User: The target is the Lj965 prophage protein from Bacillaceae, possibly a single domain of it: MLTQEEANVFINSLKRLLSEPSLEFPNPGKKLMLECKDGKNNKYAIDIVRGRQKPSKATYQTRYNKATVLIRVDIDGPPHDNPDGEEIPCPHIHIYREGFEDKWAYPLDKEMATKSEDLIQVLIDFLAYNNISNMHEINIQGGDLLDGS

The starting design is a 63-residue minibinder: DEDDLTEEELEIMRVMAESMAEFAKKNGRGGSDWFERFLNRFKNMSEESKKELIKEYEKLLKQ

Modelled complex:
Amino acid sequence: MLTQEEANVFINSLKRLLSEPSLEFPNPGKKLMLECKDGKNNKYAIDIVRGRQKPSKATYQTRYNKATVLIRVDIDGPPHDNPDGEEIPCPHIHIYREGFEDKWAYPLDKEMATKSEDLIQVLIDFLAYNNISNMHEINIQGGDLLDGS
Amino acid sequence: DEDDLTEEELEIMRVMAESMAEFAKKNGRGGSDWFERFLNRFKNMSEESKKELIKEYEKLLKQ
């Protein structure tokens, strides 16, 4: 279990992806896990999971030490009930809170500007939210990777 | 102004923004505000989080 101070440090740390140069964006019902490290060799996993029955449904999350969820973005899923009883519509972002794990969610647009209907744009914005420093080394395949140019 | 970011802090934000801009462009997405987005996020960090980010980034820059 992390203190809030520890979790905030890990959420905001400068991270480098350890993934291969080419990544396949998941097809519906599939998932992808990316590994990254910060400068103190703390390890993180970034998970992207797509819904099988609903291709627009997706979850993007970051785990500390492959276990503790620090942040999680949900796209086109059900609303979430916070511990205080407030219902938070999707899209929303869960942020680790000491004593509550990932049970607290917030409207996504309060934390992250994105186009939630474009799952590649969400990935790009999520990686930026995680302070990933080496994106120029990575290529994403699949999804809507081509514009009209 | 003494609340302005240092040159080092600005350079860190530029490097991060350039990396994301290149990545977004490769994937057919525009985004001309990456520097501002990273800058705003940095300004909203606690002072301890700011120090840790700079410390870790300085190690990477000096290799």

How does it sit on the target?

Expert: The complexes discussed here are computer models, and every binding outcome is predicted from them, not measured. The binder's first helix lays Met20, Phe23 and Ala24 on a hydrophobic patch around target Ile124, Ala128 and Met135. In the following loop, Arg29 pairs with target Asp118. The second helix adds Trp34 and Phe38 to the patch, while its Arg37 and Arg41 make polar contacts. The third helix reaches target Leu14 and Lys40.

User: Call the best design so far the parent sequence. Binder Glu52, in the third helix, forms a salt bridge with target Lys40. Does Glu52 to Asp make binding tighter or looser?

Expert: Neither; predicted affinity is about the same, so Glu52 stays. Asp keeps the bridge and rests against the lysine, suggesting that either acid can reach it.

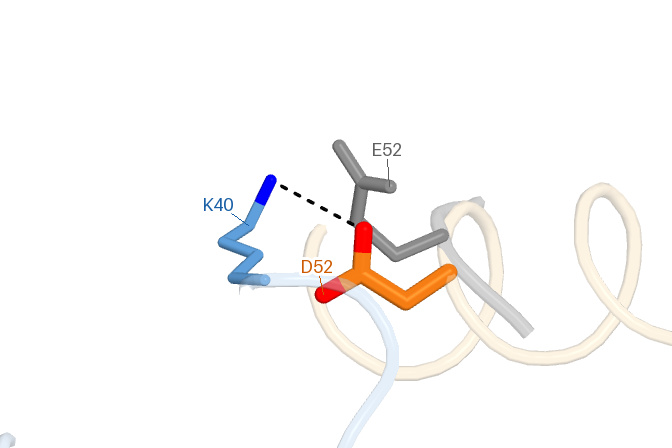
Glu52 to Asp beside target Lys40, with the old binder laid onto the new pose; the old side chain is gray, the new one orange and target residues blue. Throughout, dashed lines are the polar contacts of just the one model drawn; only those that persist from model to model count as bonds in the text.

User: Binder Lys26, in the first helix, hydrogen-bonds to target Asn139. Is Lys26 to Ser bad news for binding?

Expert: It is predicted to be neither good nor bad, and Lys26 stays. Ser makes no lasting contact, and binder Leu53 leaves target Leu14. The lysine's bond probably adds little, as is common where water competes.

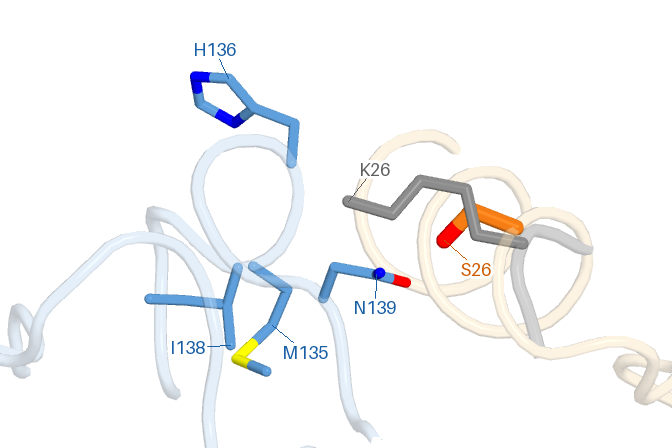
Lys26 to Ser, with target Met135, His136, Ile138 and Asn139.

User: Binder Arg41, in the second helix, lies against target Tyr129 and hydrogen-bonds to its backbone and to target Asn12. Rate Arg41 to Leu.

Expert: Harmful, most likely. The model finds no reliable placement, so the new contacts are unknown. Leucine's side chain cannot donate hydrogen bonds, which may explain the loss.

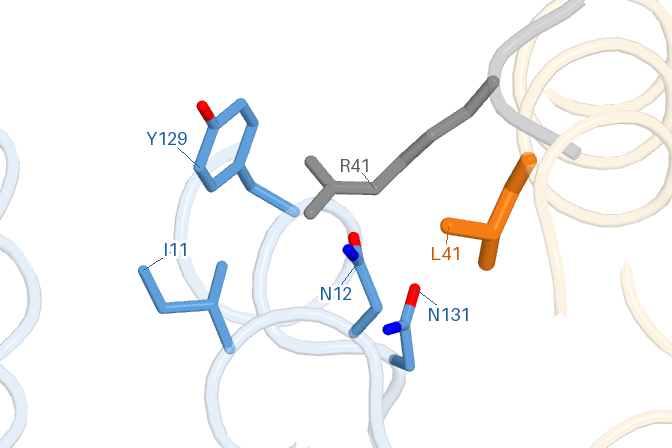
Arg41 to Leu, with target Ile11, Asn12, Tyr129 and Asn131.

User: Does Arg41 to Glu, at that same site by target Asn12 and Tyr129, impair binding?

Expert: Yes, predicted binding is severely impaired, and Arg41 stays. The pose is again uncertain. Glu also lacks donors, and its negative charge would plausibly be unwelcome beside a backbone oxygen.

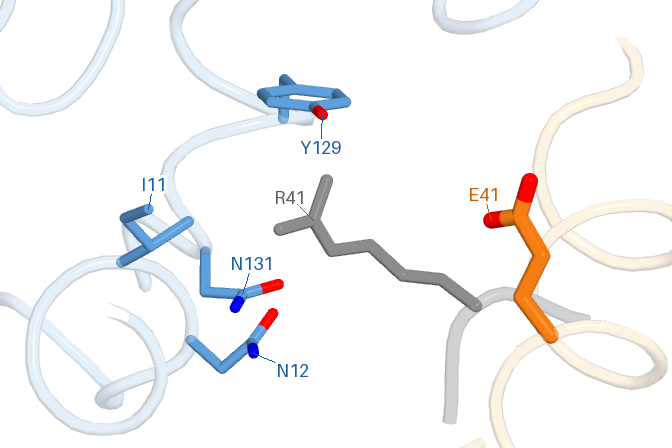
Arg41 to Glu, laid onto the earlier design's pose, with target Ile11, Asn12, Tyr129 and Asn131.

User: Binder Ala24, in the first helix, touches target Ile124. Is the Ala24 to Pro variant tighter or looser?

Expert: Far looser, by prediction, with no dependable pose, so Ala24 stays. Proline lacks the backbone NH that a helix needs and probably distorts this one.

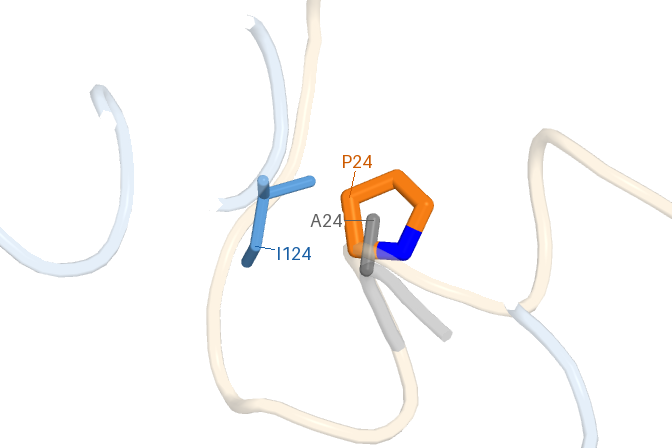
Ala24 to Pro, with target Ile124.

User: Binder Trp34, in the second helix, rests on target Ile124 and Ala128. Is Trp34 to Tyr bad news?

Expert: No, it is very good news for predicted binding, and Tyr34 enters the parent sequence. It still touches target Ala128 and now hydrogen-bonds to target Asp125. Binder Arg37 also settles against target Ala113, and binder Leu60 replaces Leu53 on target Leu14. A ring tipped with a hydroxyl seems to suit this border between hydrophobic and acidic surface.

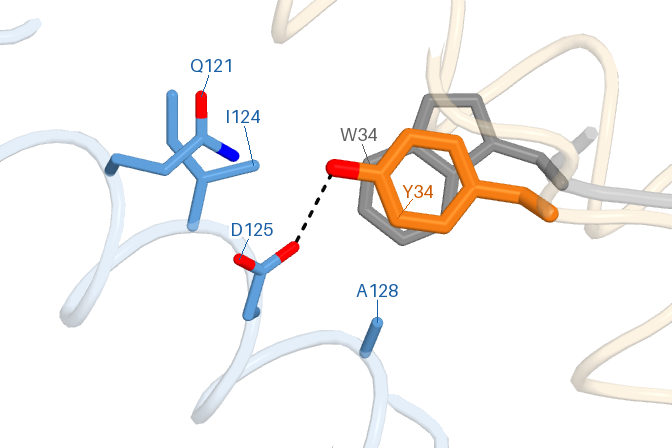
Trp34 to Tyr, with target Gln121, Ile124, Asp125 and Ala128.

User: Binder Glu56, in the third helix, touches target Leu14 and Gly39. Rate Glu56 to Gln.

Expert: Beneficial, the prediction says, and Gln56 is carried forward. It stays on target Leu14, where binder Leu53 returns in place of Leu60, and binder Lys59 gains a hydrogen bond to the backbone of target Gly39. Removing a negative charge near target Asp38 may help the helix settle.

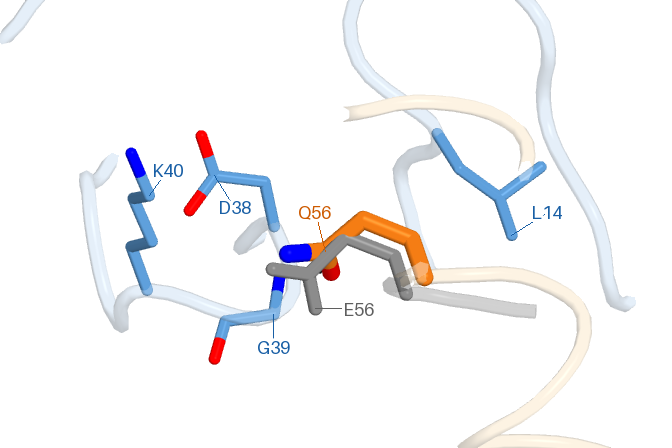
Glu56 to Gln, with target Leu14, Asp38, Gly39 and Lys40.

User: In this parent sequence, Tyr34 hydrogen-bonds to target Gln121 and Asp125 and touches Ala128. Does Tyr34 to Asn impair binding?

Expert: Yes, modelled binding falls steeply, so Tyr34 stays. Asn bonds instead to the backbone of target Ala113, while binder Arg37 loses its own bond there and its salt bridge to target Asp125. New hydrogen bonds elsewhere do not compensate. Asn is probably too short to do the ring's job.

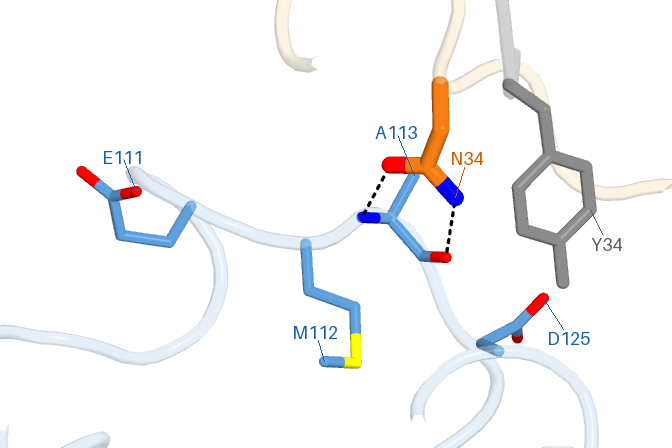
Tyr34 to Asn, the old binder laid onto the new pose, with target Glu111, Met112, Ala113 and Asp125.

User: Binder Gln56 sits against target Leu14. Is Gln56 to Arg tighter or looser than the parent sequence?

Expert: Much looser in the prediction, so Gln56 stays. Arg still touches target Leu14, but binder Lys59 loses its bond to target Gly39. A long, positive side chain may sit poorly near target Arg16 and Lys40.

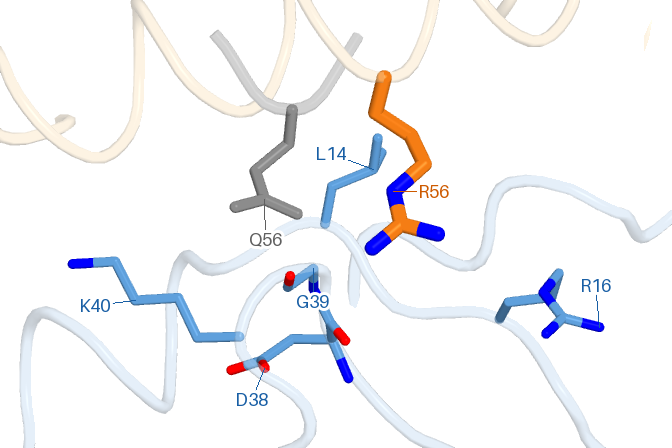
Gln56 to Arg, with target Leu14, Arg16, Asp38, Gly39 and Lys40.

User: The binder's loop residue Arg29 forms a salt bridge with target Asp118 and lies along target Ile120, Gln121 and Ile124. Is Arg29 to Gln bad news?

Expert: Yes, very bad news for expected affinity. Gln touches the same stretch of helix but loses the salt bridge, which points to the charge as the important feature.

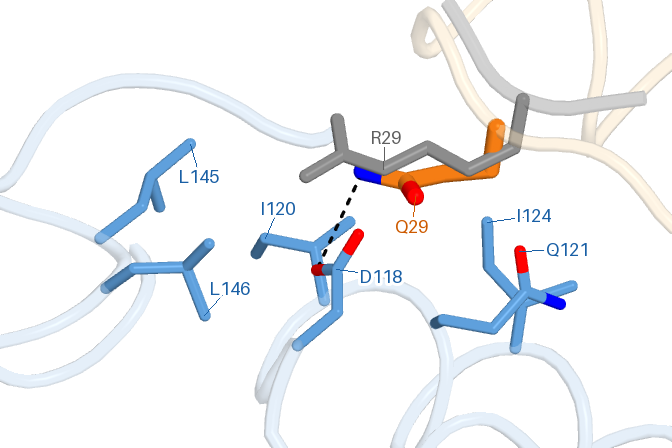
Arg29 to Gln, with target Asp118, Ile120, Gln121 and Ile124.

User: Binder Phe23, in the first helix, nestles among target Ile124, Met135, Ile138 and Ile140. Rate Phe23 to Trp.

Expert: Very harmful, most likely, and Phe23 stays. Trp keeps those neighbours, reaches target Leu127 and hydrogen-bonds to the backbone of target Ile138. However, binder Lys26 loses its bond to that backbone, and binder Lys59 its bond to target Gly39. The larger ring may crowd the pocket, though the contacts alone do not explain so large a drop.

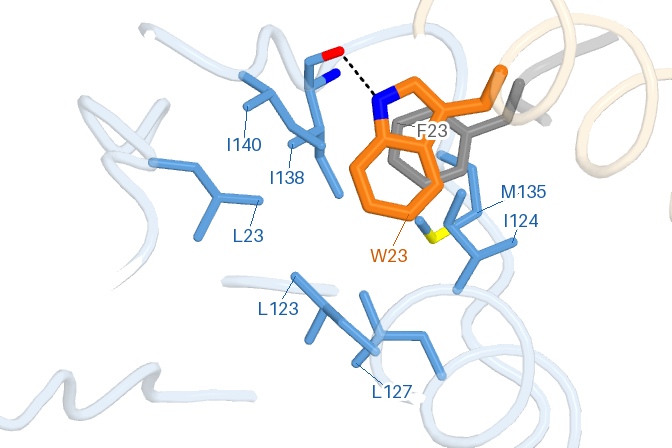
Phe23 to Trp, with target Ile124, Leu127, Met135, Ile138 and Ile140.

User: Binder Arg29 still pairs with target Asp118. Does Arg29 to Tyr impair binding?

Expert: Yes, computed binding is greatly impaired, and Arg29 stays. Tyr preserves the packing and even hydrogen-bonds to target Asp118. As in the round with Gln, a neutral residue apparently cannot stand in for the charge.

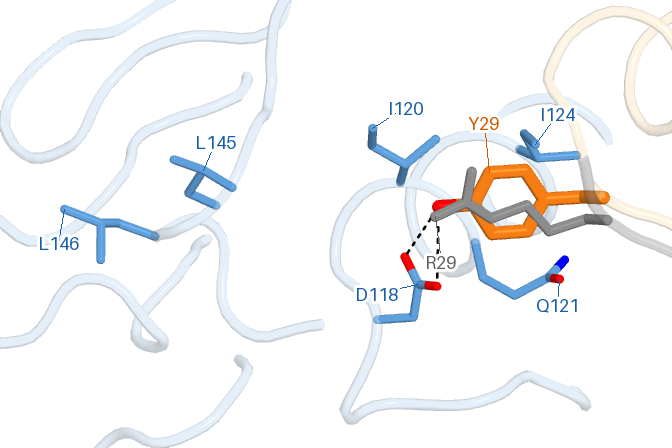
Arg29 to Tyr, with target Asp118, Ile120, Gln121 and Ile124.

User: Binder Phe38, in the second helix, covers target Ala128. Does Phe38 to Thr bind more tightly or more loosely?

Expert: More loosely, by prediction, so Phe38 stays. Thr has no consistent contact with the target and is probably too small to reach the patch.

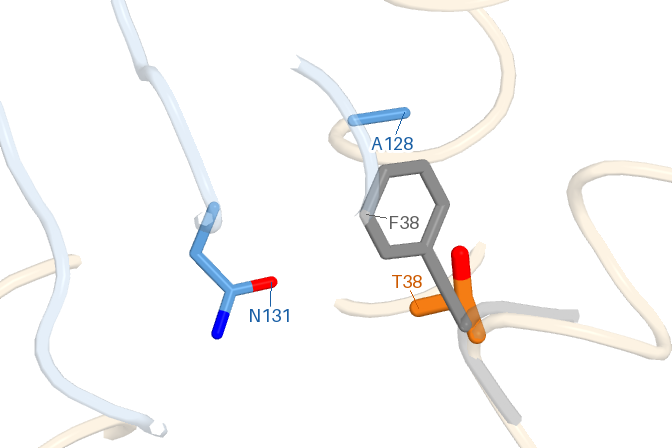
Phe38 to Thr, with target Ala128 and Asn131.

User: Binder Met16, in the first helix, leans on target Asn131. Is Met16 to Gln bad news?

Expert: No, the prediction is good news, and Gln16 joins the parent sequence. It hydrogen-bonds to target Asn131 and the backbone of target Ile132. Further away, binder Ser49 and Glu52 engage target Val9, while binder Leu53 leaves target Leu14. An amide seems to suit this loop's polar groups better than methionine does.

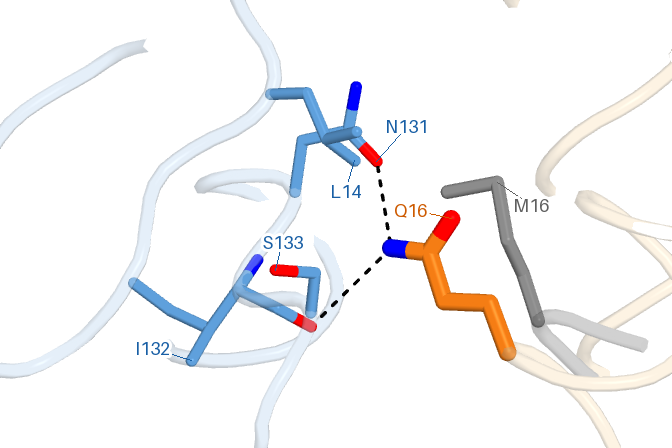
Met16 to Gln, with target Leu14, Asn131, Ile132 and Ser133.

User: Given those bonds to target Asn131 and Ile132, rate Gln16 to His.

Expert: Neutral, most likely, so Gln16 stays. His keeps the backbone bond to target Ile132 and lies against target Asn131 through Ser133. That shared bond may be what matters, or the packing may offset the lost bond to Asn131.

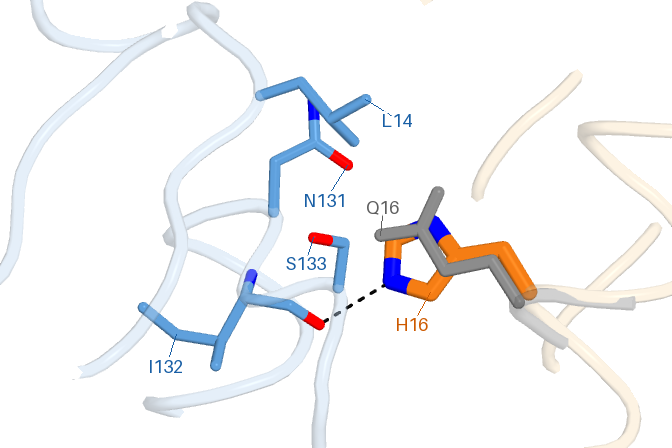
Gln16 to His, with target Leu14, Asn131, Ile132 and Ser133.

User: Binder Gln56 now both touches target Leu14 and hydrogen-bonds to its backbone. Does Gln56 to Leu impair binding?

Expert: Yes, predicted binding drops sharply, and Gln56 stays. Leu only grazes target Leu14 and the binder shifts, losing the Gln16 hydrogen bonds and the contact of Phe38 with target Ala128. The amide may help hold the whole binder in register.

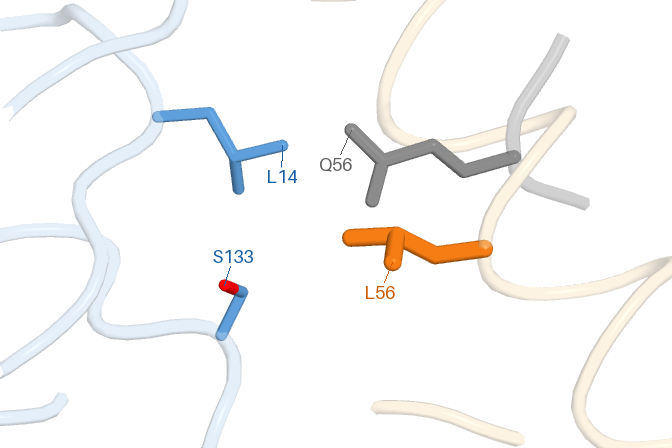
Gln56 to Leu, the old binder laid onto the new pose, with target Leu14 and Ser133.

User: Binder Phe23 remains among target Ile124, Met135, Ile138 and Ile140. Is the Phe23 to Leu variant tighter or looser?

Expert: Neither; modelled affinity roughly matches the parent sequence, which keeps Phe23. Leu retains those contacts except for target Ile138. The pocket appears to need a hydrophobic group that fits, aromatic or not.

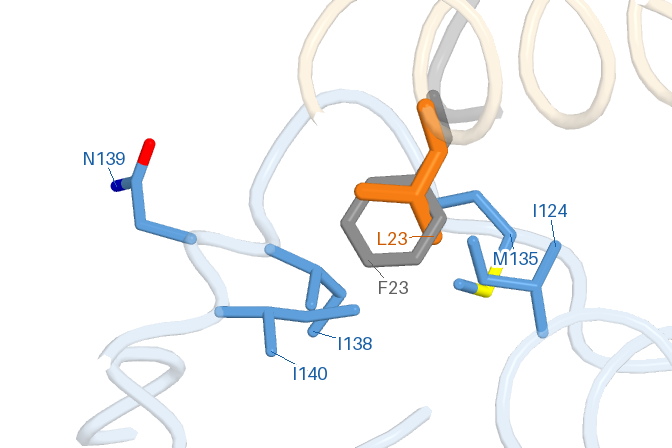
Phe23 to Leu, with target Ile124, Met135, Ile138, Asn139 and Ile140.

User: Which design comes out best?

Expert: The one with the mutations Trp34 to Tyr, Glu56 to Gln and Met16 to Gln. Its interface is confidently modelled, and it is predicted to bind far better than the start: DEDDLTEEELEIMRVQAESMAEFAKKNGRGGSDYFERFLNRFKNMSEESKKELIKQYEKLLKQ

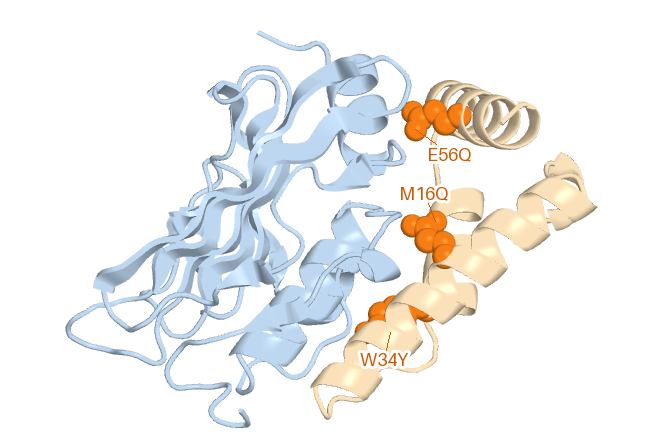
The whole final complex, target pale blue and binder pale orange, with side chains that differ from the start as orange spheres.

User: What does this target want from a binder?

Expert: The predictions favor a hydrophobic centre edged with well-placed polar groups. At the centre, they favor Phe or Leu at binder position 23, helix-friendly Ala at 24 and a large hydrophobe such as Phe at 38. Around it, they favor Arg29 to pair with target Asp118, Tyr34 to span target Ala128 and Asp125, and Arg41 to donate hydrogen bonds to target Asn12 and Tyr129. Near the target's loops, they favor Gln or His at binder position 16 and neutral, polar Gln at 56. Binder position 26 tolerates Ser, and 52 accepts either acid.

They disfavor Trp at 23, Pro at 24, neutral replacements at 29, small polar residues at 34 or 38, Leu or Glu at 41, and Arg or Leu at 56. Extra contacts alone do not ensure better predicted binding; size and charge must also suit the site.